The target is the U6 snRNA-associated Sm-like protein LSm6 from Pezizales. Its site consists mostly of strands, with neighbouring loops and a little helix.

Target sequence: MSSPQPETSSAGDSKDPSTFLTQILNSPITIKLNSGAHYKGDLQSVDGFMNIALENAVEYPGGRKWGDVFIRGNNVLYISQD

Starting antibody Fv: VH: QVQLQESGPGLVKPSETLSLTCTVSGGSISESGVLWGWIRQPPGKGLEWIGSINSNGRTRYNPSLKSRVTISVDTSKNQFSLKMNSMTAADTAVYYCARIQKYYAGEEITKISKYFDYWGQGTLVTVSS VL: QSALTQPPSVSGAPGQRVAISCTGSSANIGGGFYVHWYQQLPRTAPKLLIYGNNKRASGVPDRFSGSQSGTSASLVITGLQPEDEADYFCQSVDVDRQEIVFGTGTKVTVL

Modelled complex:
Amino acid sequence: MSSPQPETSSAGDSKDPSTFLTQILNSPITIKLNSGAHYKGDLQSVDGFMNIALENAVEYPGGRKWGDVFIRGNNVLYISQD
Amino acid sequence: QVQLQESGPGLVKPSETLSLTCTVSGGSISESGVLWGWIRQPPGKGLEWIGSINSNGRTRYNPSLKSRVTISVDTSKNQFSLKMNSMTAADTAVYYCARIQKYYAGEEITKISKYFDYWGQGTLVTVSS
Amino acid sequence: QSALTQPPSVSGAPGQRVAISCTGSSANIGGGFYVHWYQQLPRTAPKLLIYGNNKRASGVPDRFSGSQSGTSASLVITGLQPEDEADYFCQSVDVDRQEIVFGTGTKVTVL
């Protein structure tokens, strides 16, 4: 099982893929895992291996509150801005 | 070894702003993976987390205090600071600064836990006319 | 109301065992959130004692141990010594309050 590579195109600036990652920091995001679970929260950090720190994470379905979490990049299917 | 020291006035008049500074020595405030926090303790009572900051300036605040608290960092001086507006007698307490460490062990998703591994000695702040 | 409740005091004679409870809820300890413990000697700052439920901080004797079960955690001191007379606080996170929370504190008295 492998992590997707980060896709880093900015919605308003396509010069630098890392600009997208910077622009979505501290933003509400959705993360989907390869297992099928979703998490919504505020993106604190993401690296080039898609390792993610997420604040105030909530799991869907169900709405279980996870608080602040770390997600290994190899489990991440995609990240989207809400 | 990292050491922290609070500095600032010990007496604040009601309605005025508290301003405290924490000086970090024996380590860098820019150390990766840690946060820097403020905690207070009214005399004879328990501990209350005020907020935290990382070296990039990202803050988290106790929601009950958020409207009147600002935490800032000055990496060039190896310091971080607390400002708290509209002080009242209820804000009389010993104020501590501390380093915050993260604890987690992970599989697919793991909870990030935070604890205070080094504390300053504390400074008493009295709010009185 | 406090998110984490501790008994106000416990006591024991030198050499005895004392236990300090930290009672929470599903929003904190019961949700699987870690518990940390601090010792505060008289007129001093708190000092980290236990982190991650059961791991001793550097220099902490093995007569201190921590555990967690259900919505509660416990700090146990075996072989109680006079220098253990202090206040003890648990700490966790509460996801409903969105804050770091400390327990109400327990004074340990050595008889």

Binder residues carry H: for the heavy chain or L: for the light, numbered sequentially along each chain; target residues have no prefix. All structures and outcomes here are computed rather than measured, so every verdict on binding is a prediction.

## Design 1

Is H:Ile109 to Val deleterious to binding?

Result: No, it is predicted to be advantageous, and this design becomes the parent. Either side chain at this CDR-H3 position nestles against Tyr39, Trp66, Val69 and Ile71. The shorter valine may fit this hydrophobic patch more comfortably.

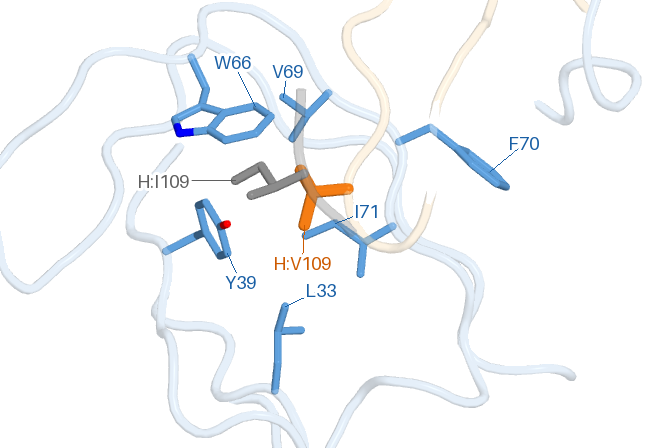
H:Ile109 (gray) to Val (orange), with the target's Tyr39, Trp66, Val69 and Ile71 in blue. In every panel, a dashed line is a polar contact in that particular model; a bond that most other predictions lack is treated as absent in the text.

## Design 2

Should I prioritize H:Ile112 to Glu?

Result: No, predicted binding falls. This CDR-H3 residue keeps its backbone hydrogen bond and packing with Asp68 but loses Val69 and Phe70. Its negative charge also sits near Asp68, and the likely repulsion and lost packing seem to outweigh a new backbone hydrogen bond from H:Glu108 to Asn75.

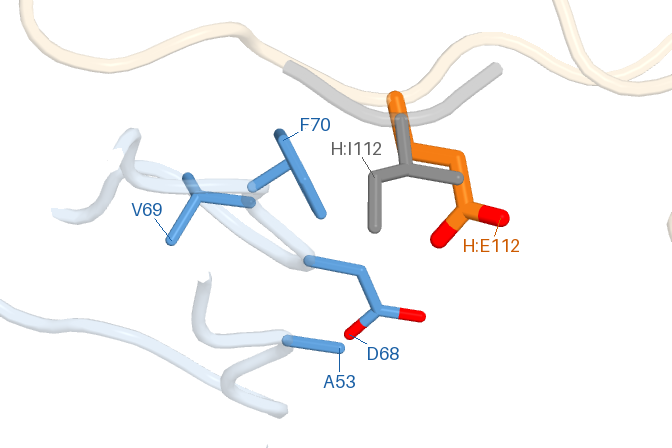
H:Ile112 to Glu, with Asp68, Val69 and Phe70.

## Design 3

True or false: H:Tyr104 to Phe would outperform the parent.

Result: False, the two are predicted to tie. Both rings rest on Phe70 from CDR-H3, suggesting that the hydroxyl is dispensable.

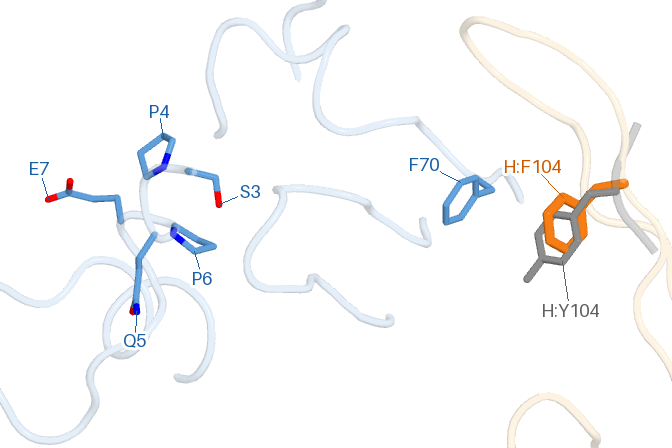
H:Tyr104 to Phe, with Phe70 and Ser3 through Glu7.

## Design 4

Does H:Glu108 to Ser sacrifice binding strength?

Result: No, computed strength is preserved. This CDR-H3 position gives up contact with Leu33 and a hydrogen bond to Ser35, still touches Asn75, and gains a backbone hydrogen bond with Arg72. The changes may cancel out.

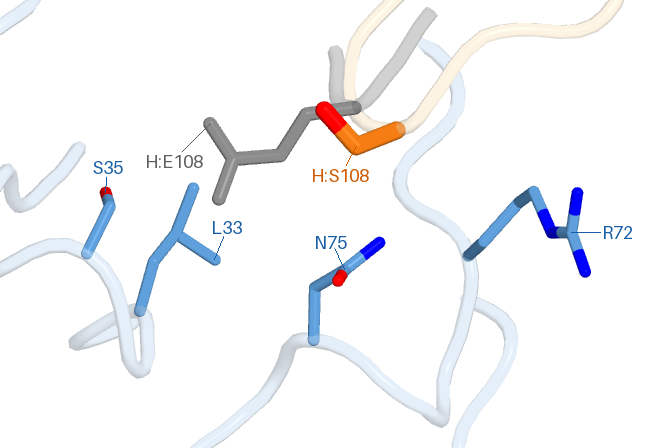
H:Glu108 to Ser, with Leu33, Ser35, Arg72 and Asn75.

## Design 5

Will the target be bound less tightly after L:Phe33 to Tyr?

Result: Yes, less tightly, by prediction. The CDR-L1 phenylalanine lies against Trp66, whereas tyrosine hydrogen-bonds to that residue's backbone instead. Accommodating the hydroxyl may cost more than the bond returns.

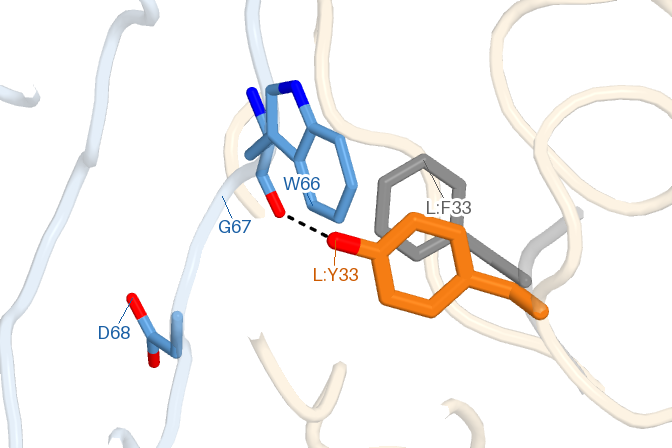
L:Phe33 to Tyr, with Trp66, Gly67 and Asp68.

## Design 6

Is H:Val109 to Thr deleterious to binding?

Result: Yes, it is predicted to be deleterious. Threonine has nearly valine's shape, keeps its partners and adds a hydrogen bond to Tyr39. Burying a hydroxyl in this largely nonpolar patch probably carries a penalty that the bond cannot repay.

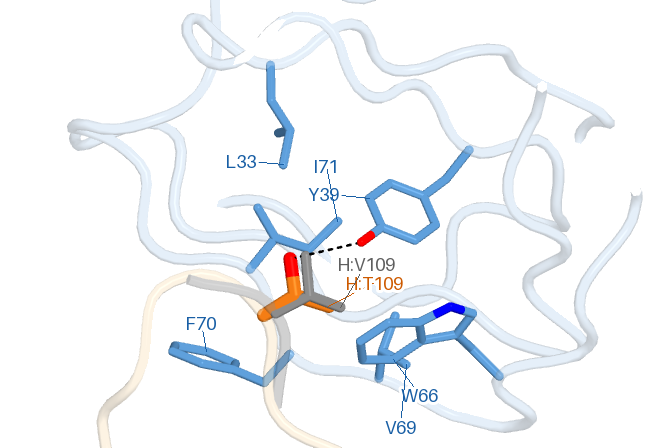
H:Val109 to Thr, with Tyr39, Trp66, Val69 and Ile71.

## Design 7

Should I prioritize H:Ile112 to His?

Result: No, predicted binding falls sharply. Isoleucine pairs its backbone with Asp68 and lies along Asp68, Val69 and Phe70. The histidine design cannot be placed reliably on the target, so a poor fit for the polar ring is only a guess.

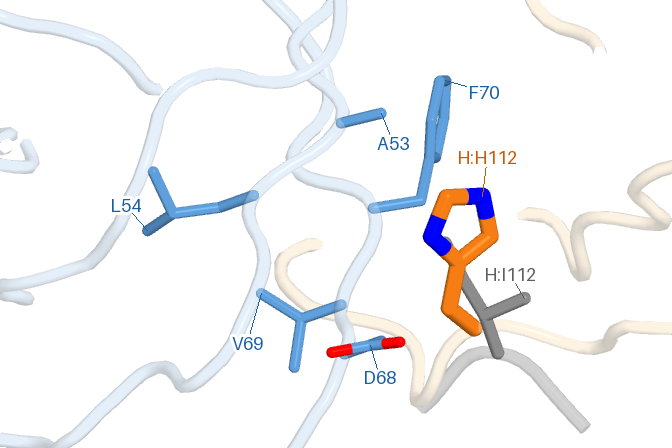
H:Ile112 to His, with Asp68, Val69 and Phe70.

## Design 8

True or false: H:Glu107 to Asp would outperform the parent.

Result: False, a tie is expected. Either acid only grazes Arg72 from CDR-H3, which may be why length matters little.

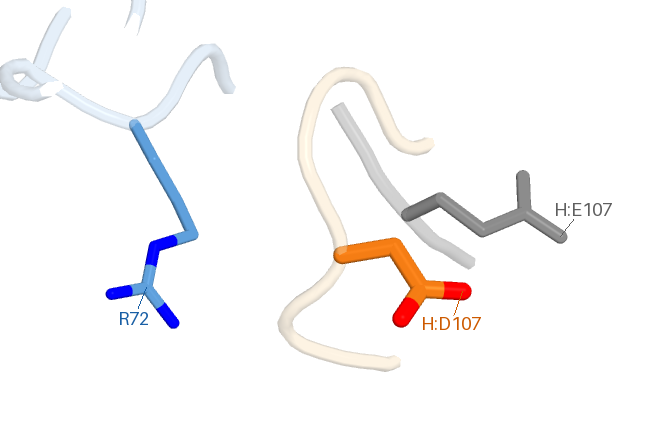
H:Glu107 to Asp, with Arg72.

## Design 9

Does H:Ser32 to Met sacrifice binding strength?

Result: No, modelled strength holds. Neither residue makes lasting contact with the target from this CDR-H1 position, so the extra hydrophobic surface apparently goes unused.

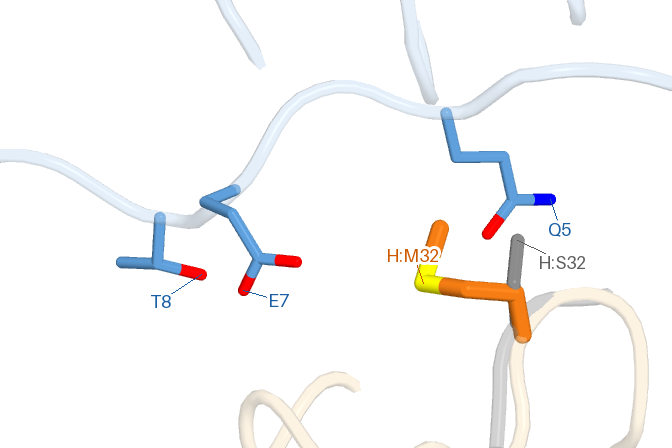
H:Ser32 to Met, with Gln5, Glu7 and Thr8.

## Design 10

Will the target be bound less tightly after H:Tyr104 to Lys?

Result: No, about equally tightly in the prediction. Lysine still leans on Phe70, perhaps using its hydrocarbon stem in place of the ring.

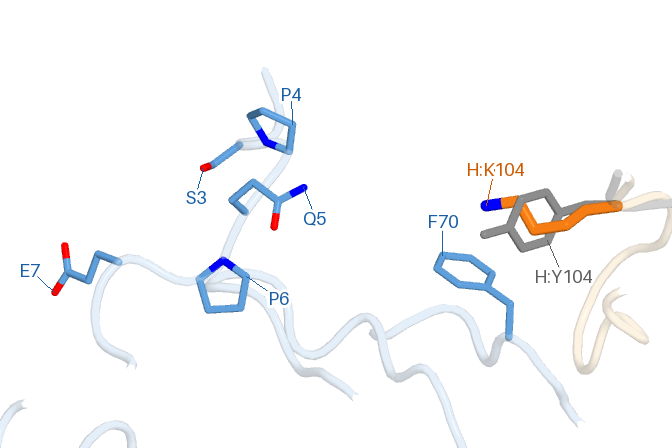
H:Tyr104 to Lys, with Phe70 and Ser3 through Glu7.

## Design 11

Is L:Gln98 to Ser deleterious to binding?

Result: Yes, computed binding weakens. The CDR-L3 glutamine brushes Asn56, while serine has no persistent partner. Elsewhere, L:Phe33 loses its contact with Trp66. The effect may be indirect, but the contacts leave the cause uncertain.

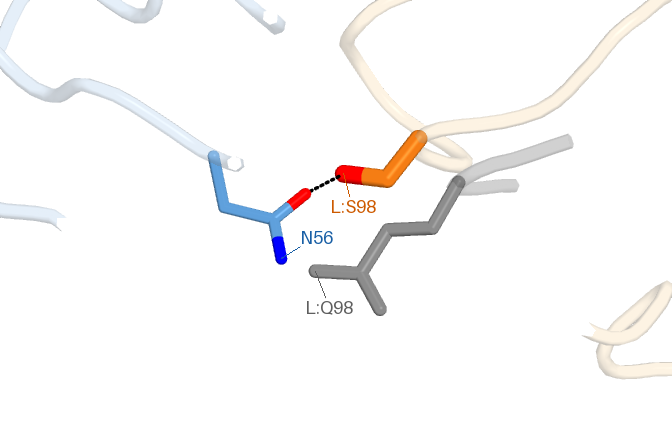
L:Gln98 to Ser, with Asn56.

## Design 12

Should I prioritize H:Tyr103 to Asn?

Result: There is no particular reason to; predicted binding is about the same. Neither side chain at this CDR-H3 position engages the target steadily. L:Phe33 again loses Trp66, but L:Val95 gains contact with Gly67, possibly compensating.

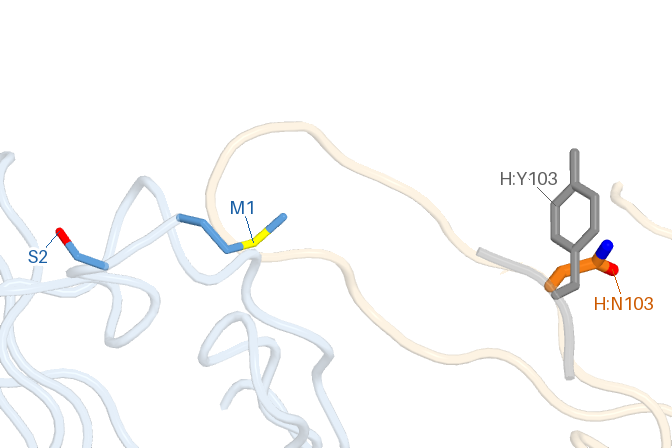
H:Tyr103 to Asn, with Met1 and Ser2.

## Design 13

True or false: H:Tyr104 to Leu would outperform the parent.

Result: False, they are expected to tie. Leucine meets Phe70 as tyrosine, phenylalanine and lysine do, so this contact seems to need no aromatic ring.

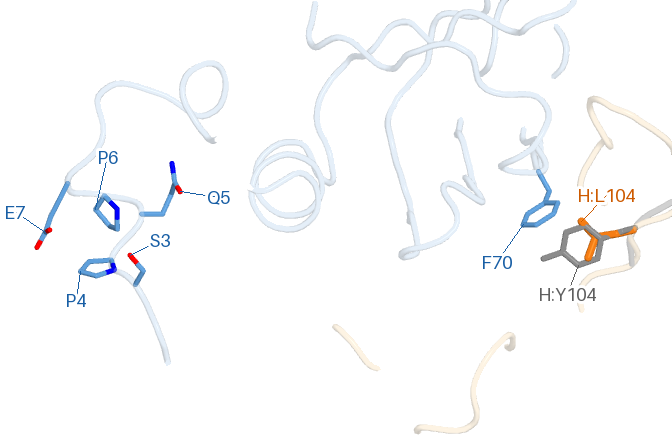
H:Tyr104 to Leu, with Phe70 and Ser3 through Glu7.

## Design 14

Does H:Thr110 to Ser sacrifice binding strength?

Result: No, predicted strength improves, and this design becomes the parent. The backbone hydrogen bond from this CDR-H3 position to Phe70 remains, while neighbouring H:Lys111 no longer sits close to the target's Arg64. Removing a methyl group may let the loop settle and ease repulsion between those positive charges.

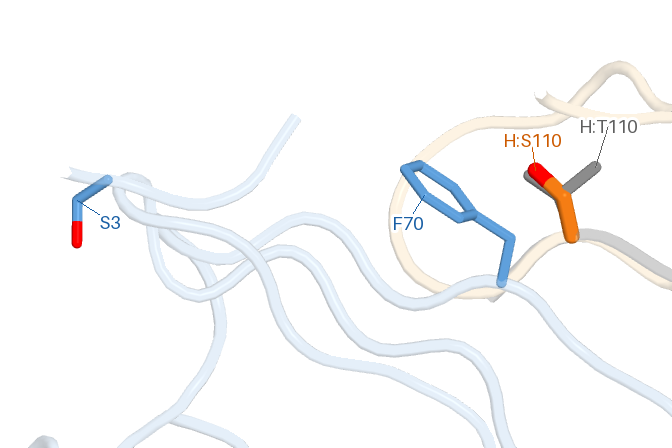
H:Thr110 to Ser, with Ser3 and Phe70.

## Design 15

Will the target be bound less tightly after H:Lys114 to Tyr?

Result: No, it is modelled as about equally tight. The salt bridge from this CDR-H3 lysine to Asp68 gives way to a hydrogen bond and packing with the same residue, and H:Glu108 gains a backbone hydrogen bond with Arg72. The exchange appears even.

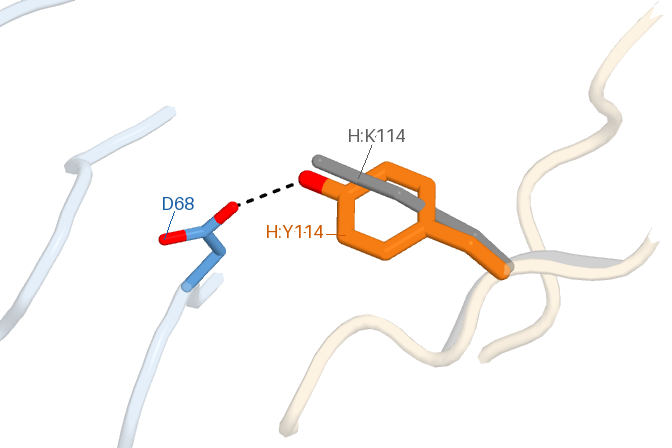
H:Lys114 to Tyr, with Asp68.

## The best design

The best design carries H:Ile109 to Val and H:Thr110 to Ser. It is predicted to bind far better than the start, with moderate confidence in the modelled interface.

Final sequence: VH: QVQLQESGPGLVKPSETLSLTCTVSGGSISESGVLWGWIRQPPGKGLEWIGSINSNGRTRYNPSLKSRVTISVDTSKNQFSLKMNSMTAADTAVYYCARIQKYYAGEEVSKISKYFDYWGQGTLVTVSS VL: QSALTQPPSVSGAPGQRVAISCTGSSANIGGGFYVHWYQQLPRTAPKLLIYGNNKRASGVPDRFSGSQSGTSASLVITGLQPEDEADYFCQSVDVDRQEIVFGTGTKVTVL

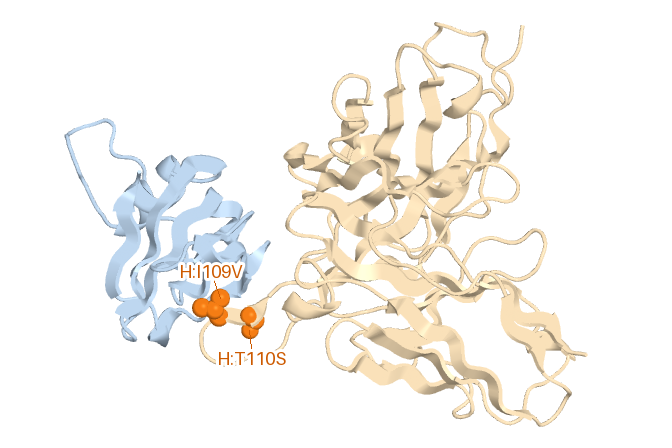
The final complex, with the target pale blue, the binder pale orange, and H:Val109 and H:Ser110 as orange spheres.

## What does this target want from a binder?

The predictions favor a CDR-H3 that pairs its backbone with the target's, H:Ser110 with Phe70 and H:Ile112 with Asp68. They prefer compact, nonpolar valine at H:109, serine over threonine at H:110, and hydrophobic isoleucine at H:112. H:Lys111 and L:Phe33 rest against Trp66.

Salt bridges surround this core in the model: H:Arg58 with Glu55, H:Arg60 with Glu55 and Asp68, H:Lys114 with Asp68, and L:Asp96 with Lys65. Of these positions only H:114 is varied, and tyrosine serves about as well. The edits at H:32, H:103, H:104, H:107 and H:108 likewise make little predicted difference.

The predictions disfavor threonine at H:109, glutamate and especially histidine at H:112, tyrosine at L:33 and serine at L:98. At the nonpolar contacts made by H:Val109 and L:Phe33, they favor staying nonpolar over adding a hydrogen bond.